Designing a minibinder against a Planctomycetia HPt domain-containing protein

The target was an HPt domain-containing protein from Planctomycetia.

Target sequence: MAFDNRQLYRVAHRLREASGYLELGMSQQTLDCLEGLGELGPFEGEVNLLLGEAYGAQERFEEAAASLKTAARALPPPHRRPAFLALSMLYREAGDTHGAIQALARARGAGLPKPK

Starting binder sequence: DDEDFAFFGFSRRFLREFLEEFDLLEDLMEQIGGNSDGPPREFRRMMRRMRRIFRKTSSSSRDDRDDIRETQDKIDDALDEILEFLDEYLAERQ

Structure prediction before any mutation:
Amino acid sequence: MAFDNRQLYRVAHRLREASGYLELGMSQQTLDCLEGLGELGPFEGEVNLLLGEAYGAQERFEEAAASLKTAARALPPPHRRPAFLALSMLYREAGDTHGAIQALARARGAGLPKPK
Amino acid sequence: DDEDFAFFGFSRRFLREFLEEFDLLEDLMEQIGGNSDGPPREFRRMMRRMRRIFRKTSSSSRDDRDDIRETQDKIDDALDEILEFLDEYLAERQ
């Protein structure tokens, strides 16, 4: 249960590598960096954000959506924006225009007009 | 300085996310409209207004912090307005 310093440094290091690979467009290497980490502790949100973006780049929409939703749940409110923005782009690519609008509204922190 | 808001990383992240939102709004409008007639006049006006806000802020100034916050507030309002338009436009076409 407890998240020790060794695991903290391991996950932080893997996150840095994965972020670098993702920036270079290397989605598979991003996924490989994040595989098998075990307990994520305070990094659950960030790991799942990178997983979601990497899955999305591979057009693995269901896996991307699941990871991005986990990221949005796990990240504190001011840090949820990238997860919702990624979800919006994912829903647009999947043809779900309503879902994309809703996710973008959540990324903005602003409410859309209430549905009727 | 432990807060990252003054570092390039945060500024670059904001710009990247904004540009992604900008492109996303245009793509969504195209998906809803579906036609070669182009986007509605009201949508084009709102997008031009948002570009104007962004262009004015990109001119350099020694009071960048206040200009950036004011620009972010104006862009937030504009994005909310455009999202409201898209949601209503989608509902009308269903």

All structures and effects on binding described here were computed, not measured.

Round 1 made the substitution Gln31→Arg in binder helix 1, where the glutamine lay against the target's Arg92 and hydrogen-bonded to it and to Thr97. The variant ranked far lower than the starting design. It could not be placed reliably on the target, perhaps because a longer, positive side chain was poorly suited to a spot beside Arg92.

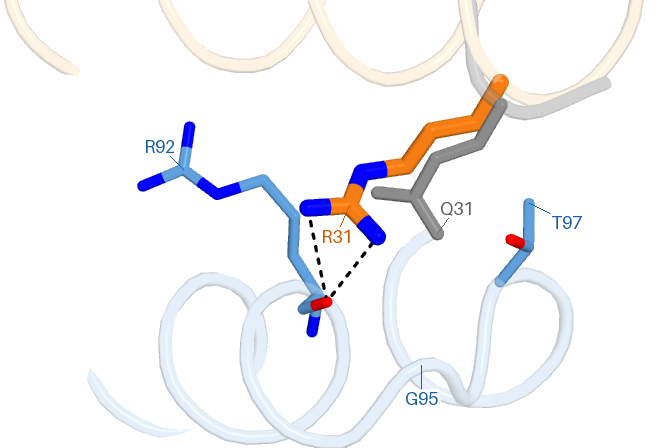
Gln31→Arg near target Arg92 and Thr97, with the old side chain gray, the new one orange and target residues blue. In every panel, a dashed line is a polar contact in that particular model; the description keeps to bonds found in a majority of the models.

Round 2 replaced the same hydrogen-bonding glutamine with a short hydrophobic residue, Gln31→Val. This too ranked far lower. Valine only grazed target Arg92 and Thr97, and the binder's Leu28 and Leu90 lost their respective contacts with those residues. Without an amide, the position probably could not secure this part of the interface.

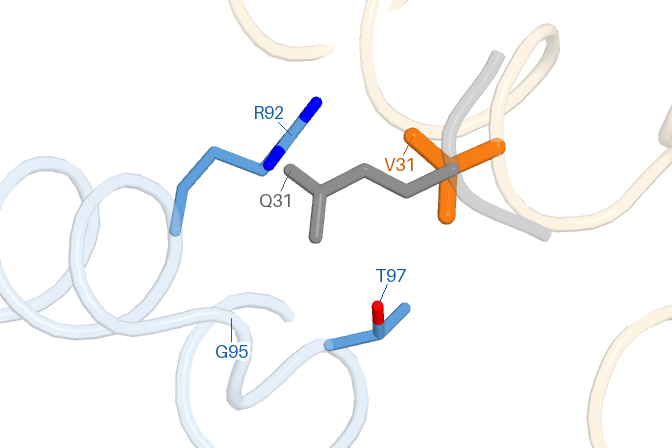
Gln31→Val beside target Arg92, Gly95 and Thr97.

In round 3, Gln31→Gly removed the side chain that reached Arg92 and Thr97 altogether. The substitution was predicted to be strongly deleterious, and no dependable binding arrangement emerged. Glycine can also destabilize a helix, but the simplest reading of all three variants was that glutamine's reach and hydrogen bonding both mattered.

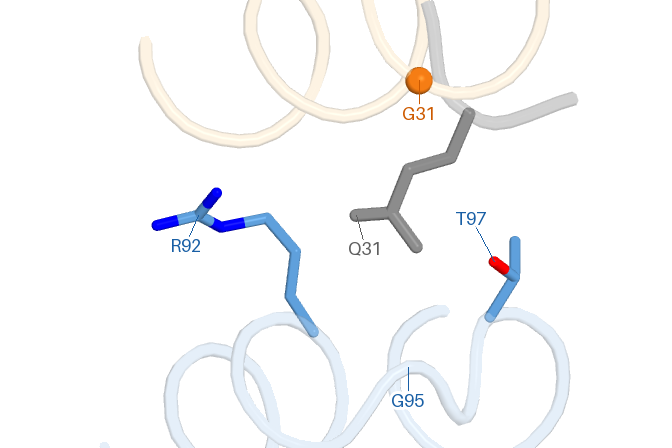
Gln31→Gly with target Arg92, Gly95 and Thr97.

Round 4 combined Asp76→His and Leu86→Thr in binder helix 3. The aspartate had formed a salt bridge with target Arg108, while the leucine had brushed Ile101. The pair ranked far below the starting design, and its position on the target was uncertain. Loss of the negative charge was a plausible cause, but threonine could also have disturbed the helix or its packing.

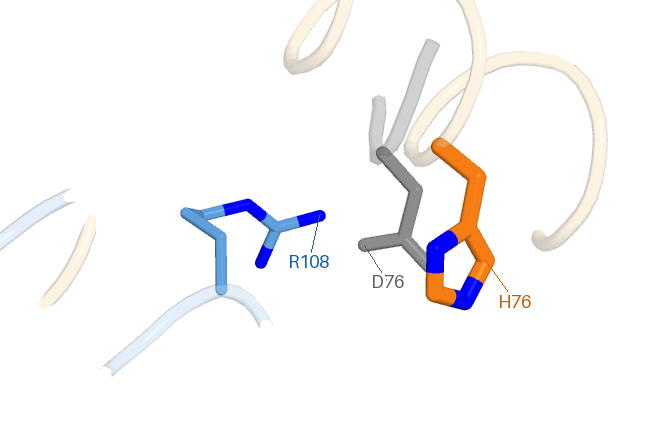
Asp76→His near target Arg108, with the variant overlaid on the earlier design's pose.

Round 5 paired Asp76→Glu, at that same salt bridge, with Asp80→Trp, at a residue that only skimmed target Arg108 and Ala110. The variant ranked lower. Glutamate kept the bridge and tryptophan lay against target Ala105, Arg108 and Lys114, but binder Leu83 lost Ala105, and Gln31 traded its hydrogen bond to Thr97 for one to the Arg92 backbone. The bulky ring may have shifted the binder, though neither substitution was tested alone.

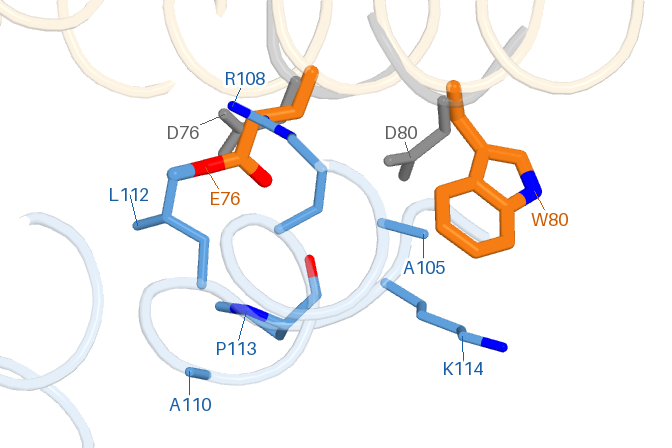
Asp76→Glu and Asp80→Trp near target Ala105, Arg108 and Lys114.

Round 6 introduced Phe22→Ile at a helix 1 position with no persistent target contact. It was predicted to be beneficial, and the variant became the best design so far. Isoleucine made no lasting contact either, so the interface offered no explanation; an effect on the binder's own packing was possible.

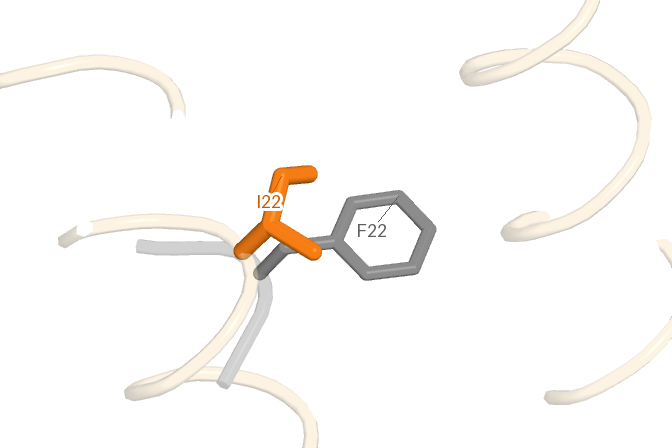
Phe22→Ile, with no target residue close enough to be drawn.

Round 7 added Leu90→His in helix 3, where leucine rested against target Thr97, His98 and Ile101. The design ranked higher, and the histidine was kept. It touched the same residues, while elsewhere binder Arg13 gained a hydrogen bond to the backbone of target Pro78. A ring able to pack while offering polar atoms may have suited this partly polar patch.

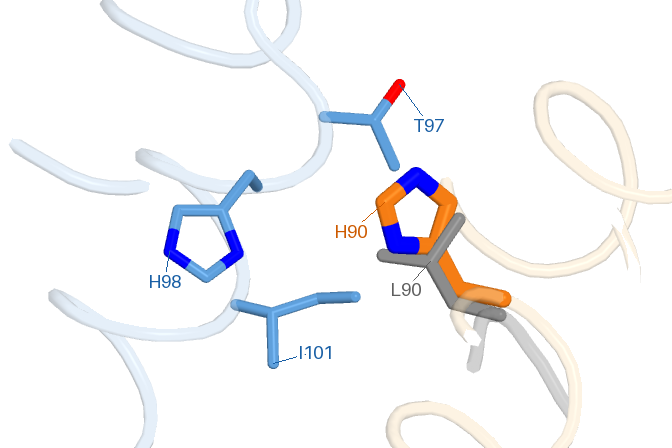
Leu90→His against target Thr97, His98 and Ile101.

Round 8 brought together Asp27→Thr in helix 1 and Asp87→Gln in helix 3, whose aspartates lay against target Arg92 and Ile101, respectively. The pair ranked higher, so the best design so far now carried both, along with Ile22 and His90. Thr27 hydrogen-bonded to Arg92, while Gln87 only grazed Ile101 and Ala105.

Other binder contacts rearranged as well. Asp23 gained a salt bridge with Arg92, Leu28 reached Ile101, and Gln31 moved its hydrogen bond from the Arg92 side chain to the backbone; Arg13 lost Pro78 and Glu21 lost Leu104. Either the new polar network or the removal of an acid beside hydrophobic Ile101 could have helped.

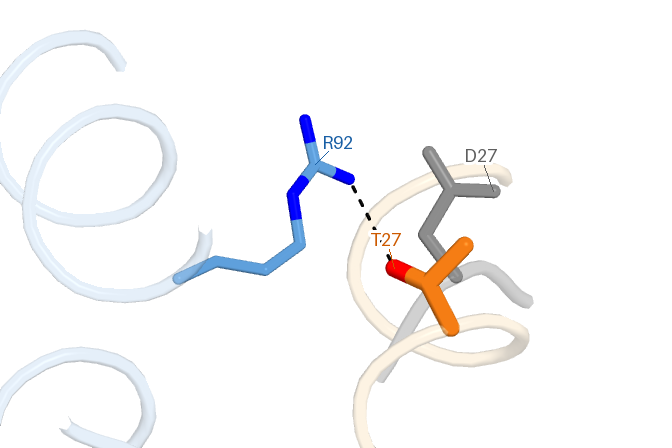
Asp27→Thr next to target Arg92.

Round 9 tested Leu28→Trp, at a helix 1 leucine nestled against target Arg92, Ala100 and Ile101. The prediction was strongly deleterious. No trustworthy complex was obtained, which suggested that a site fitting leucine had too little room for tryptophan's double ring.

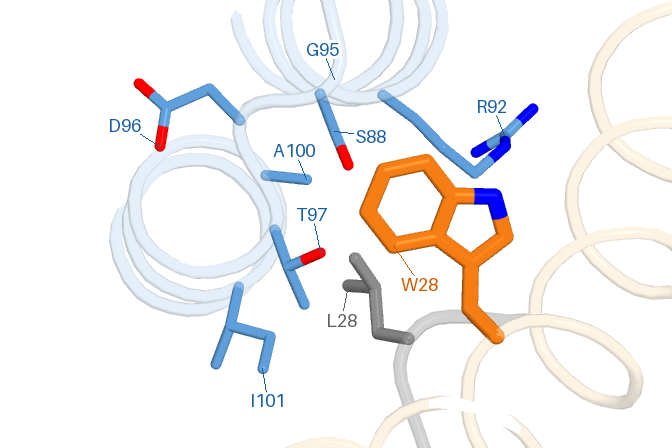
Leu28→Trp among target residues including Arg92, Ala100 and Ile101.

In round 10, Glu21→Tyr replaced a helix 1 acid that formed salt bridges with target Arg81 and Arg108 and touched Leu85. It ranked lower than the best design so far. Tyrosine packed against Leu85 and Leu104, but the bridges were gone, as were the contacts of binder Glu20 with Met89 and binder Leu79 with Arg108. Extra hydrophobic contact apparently could not replace a negative charge between the arginines.

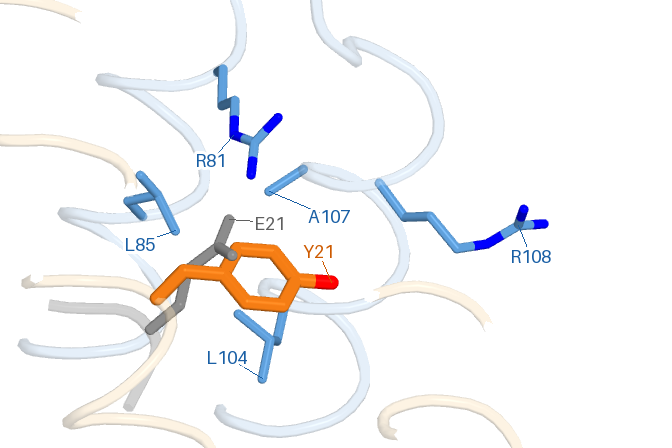
Glu21→Tyr near target Arg81, Leu85, Leu104 and Arg108.

Round 11 made Leu25→Phe in helix 1, where leucine touched target Leu104. The substitution was predicted to be neutral and was not retained. Phenylalanine kept that contact, but binder Leu28 lost Ile101 and Leu83 lost Leu104, so the larger ring may simply have taken up space at its neighbors' expense.

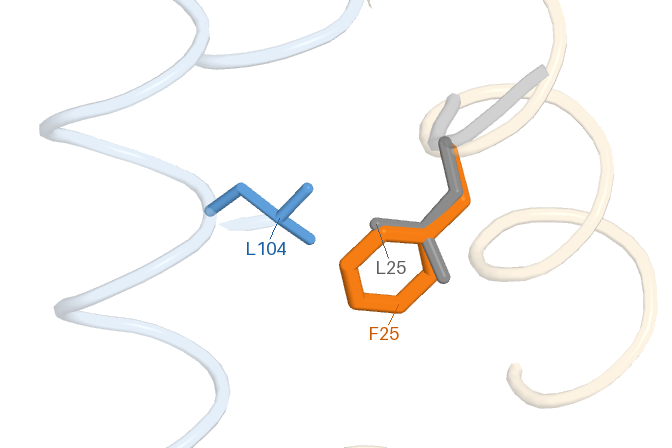
Leu25→Phe against target Leu104.

Round 12 tried Arg13→Thr at a helix 1 residue that by then had no steady partner on the target. The ranking hardly moved, and arginine stayed. Threonine found no partner either, suggesting that the earlier hydrogen bond to Pro78 was dispensable.

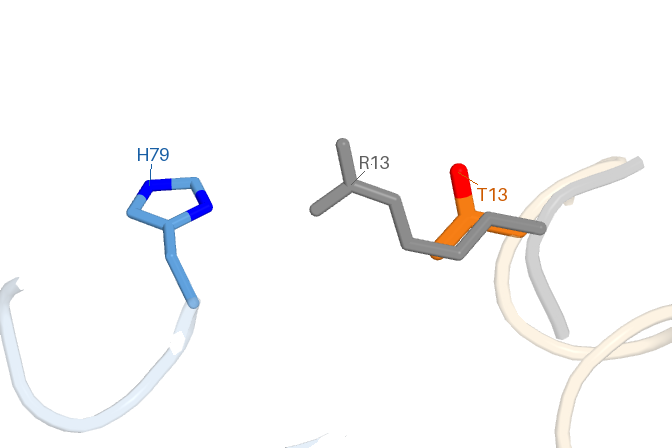
Arg13→Thr near target His79.

In round 13, Glu81→Gln removed a charge from binder helix 3 at a position without regular target contact. It was predicted to be neutral and was set aside. Glutamine likewise stayed clear of the target, and although binder Arg13 regained its bond to the Pro78 backbone, this brought no evident benefit.

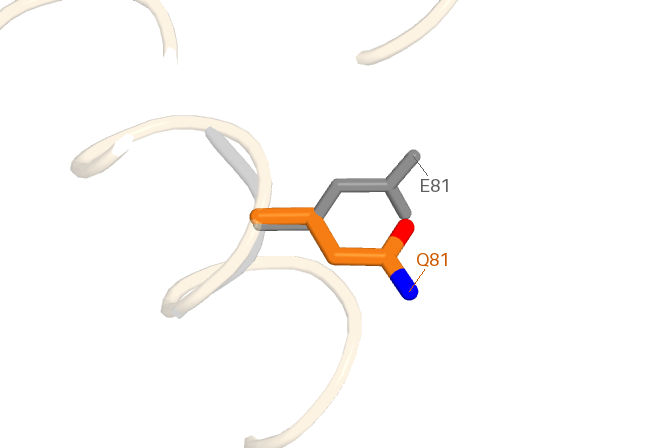
Binder Glu81→Gln, with no target residue within drawing range.

Round 14 shortened a helix 1 side chain that rested on target Ile101, through Ile32→Val. The variant ranked about level, so isoleucine remained. Valine made only glancing contact with Thr97 and Ile101, implying that close packing here contributed little.

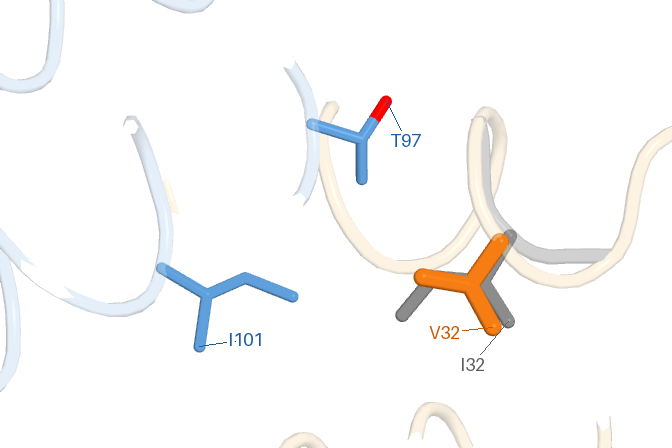
Ile32→Val beside target Thr97 and Ile101.

Round 15 examined Glu17→Asn in helix 1. The glutamate lay against target Arg81 and Leu85 and formed a salt bridge with the arginine. The predicted effect was neutral, and the change was not adopted. Asparagine kept the packing without the bridge, while binder Arg13 hydrogen-bonded to target His79. This bridge seemed expendable, possibly because Glu21 also paired with Arg81.

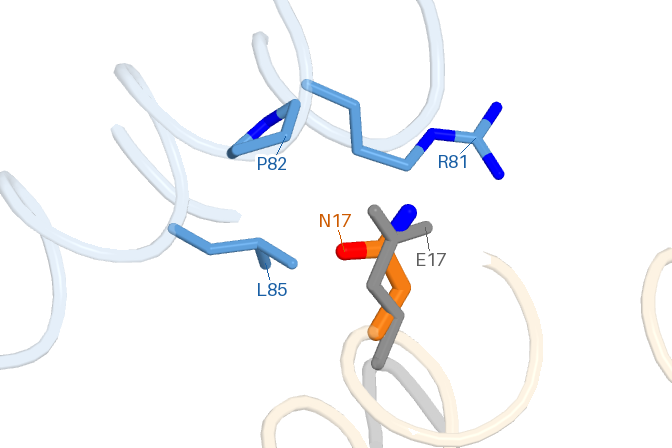
Glu17→Asn near target Arg81, Pro82 and Leu85.

Round 16 combined Asp1→Ser at the binder's N-terminus with Thr71→Leu in helix 3, neither of which consistently touched the target. The pair ranked much the same and was dropped. Both new residues also lay outside the interface, which probably explained the indifference.

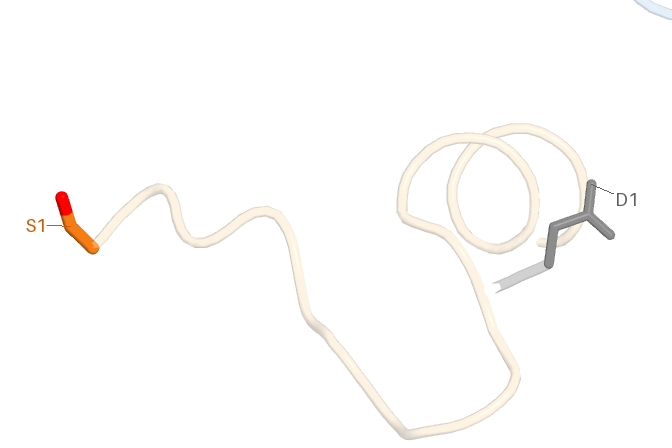
Asp1→Ser, with the old binder overlaid on the new pose and no target residue near enough to show.

Round 17 joined Phe10→Arg, at a loop residue lacking stable target contact, with Glu20→Ile, at a helix 1 residue resting on target Met89. Together they were predicted to be neutral, and neither was kept. Arg10 found no partner, while Ile20 packed against Leu85 as well as Met89. Either that added contact mattered little or the substitutions offset each other.

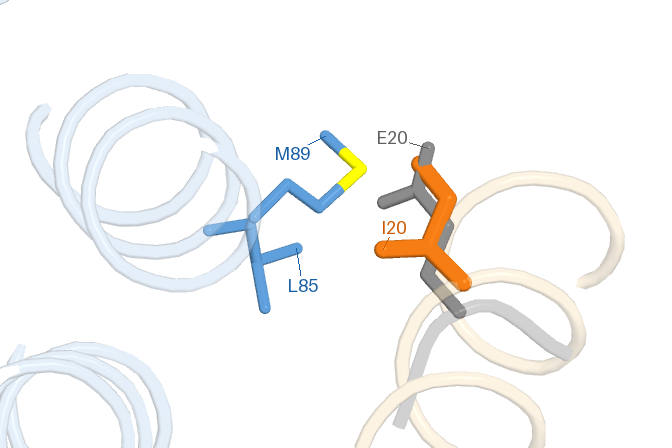
Glu20→Ile against target Leu85 and Met89.

Round 18 tested Gln87→Arg, where the glutamine lightly touched target Ile101 and Ala105. The ranking was essentially unchanged, and glutamine stayed. Arginine packed against Ile101, presumably through its hydrocarbon stem, and binder Asp76 gained contact with target Lys114. The position seemed to accept a long polar side chain, whether neutral or positive.

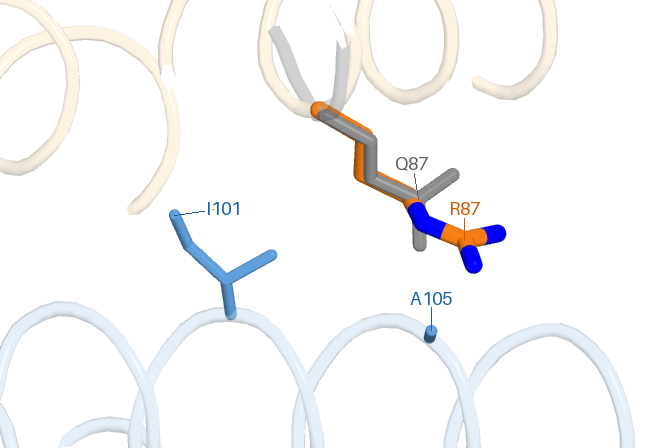
Gln87→Arg beside target Ile101 and Ala105.

The best design overall was that of round 8, carrying Phe22→Ile, Asp27→Thr, Asp87→Gln and Leu90→His. It ranked far higher than the starting design, and its interface was predicted with confidence.

Final binder sequence: DDEDFAFFGFSRRFLREFLEEIDLLETLMEQIGGNSDGPPREFRRMMRRMRRIFRKTSSSSRDDRDDIRETQDKIDDALDEILEFLQEYHAERQ

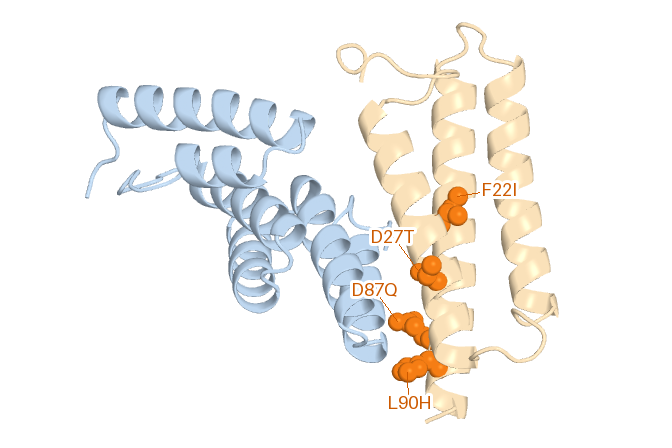
The whole final complex, with the target pale blue, the binder pale orange and side chains differing from the start as orange spheres.

The predictions favored a binder whose helices 1 and 3 covered the target's hydrophobic Leu85, Met89, Ile101 and Leu104 while supplying polar partners for the surrounding arginines. Binder leucines 24, 25, 28, 79, 83 and 86 provided much of the packing. The clearest preferences were glutamine at 31, bonding to target Thr97 and the Arg92 backbone, leucine over tryptophan at 28, and an acid at 21 between Arg81 and Arg108. Asp76 and Asp80 also paired with Arg108, and Asp23 and Thr27 with Arg92, although their individual contributions were not isolated. Histidine was preferred to leucine at 90, and isoleucine to phenylalanine at 22, away from the target.

Positions 13, 17, 25, 32 and 87 tolerated the single substitutions tried. The predictions argued against replacing Gln31, giving up the charge at 21 or crowding position 28, and, less certainly, against altering the acids around Arg108.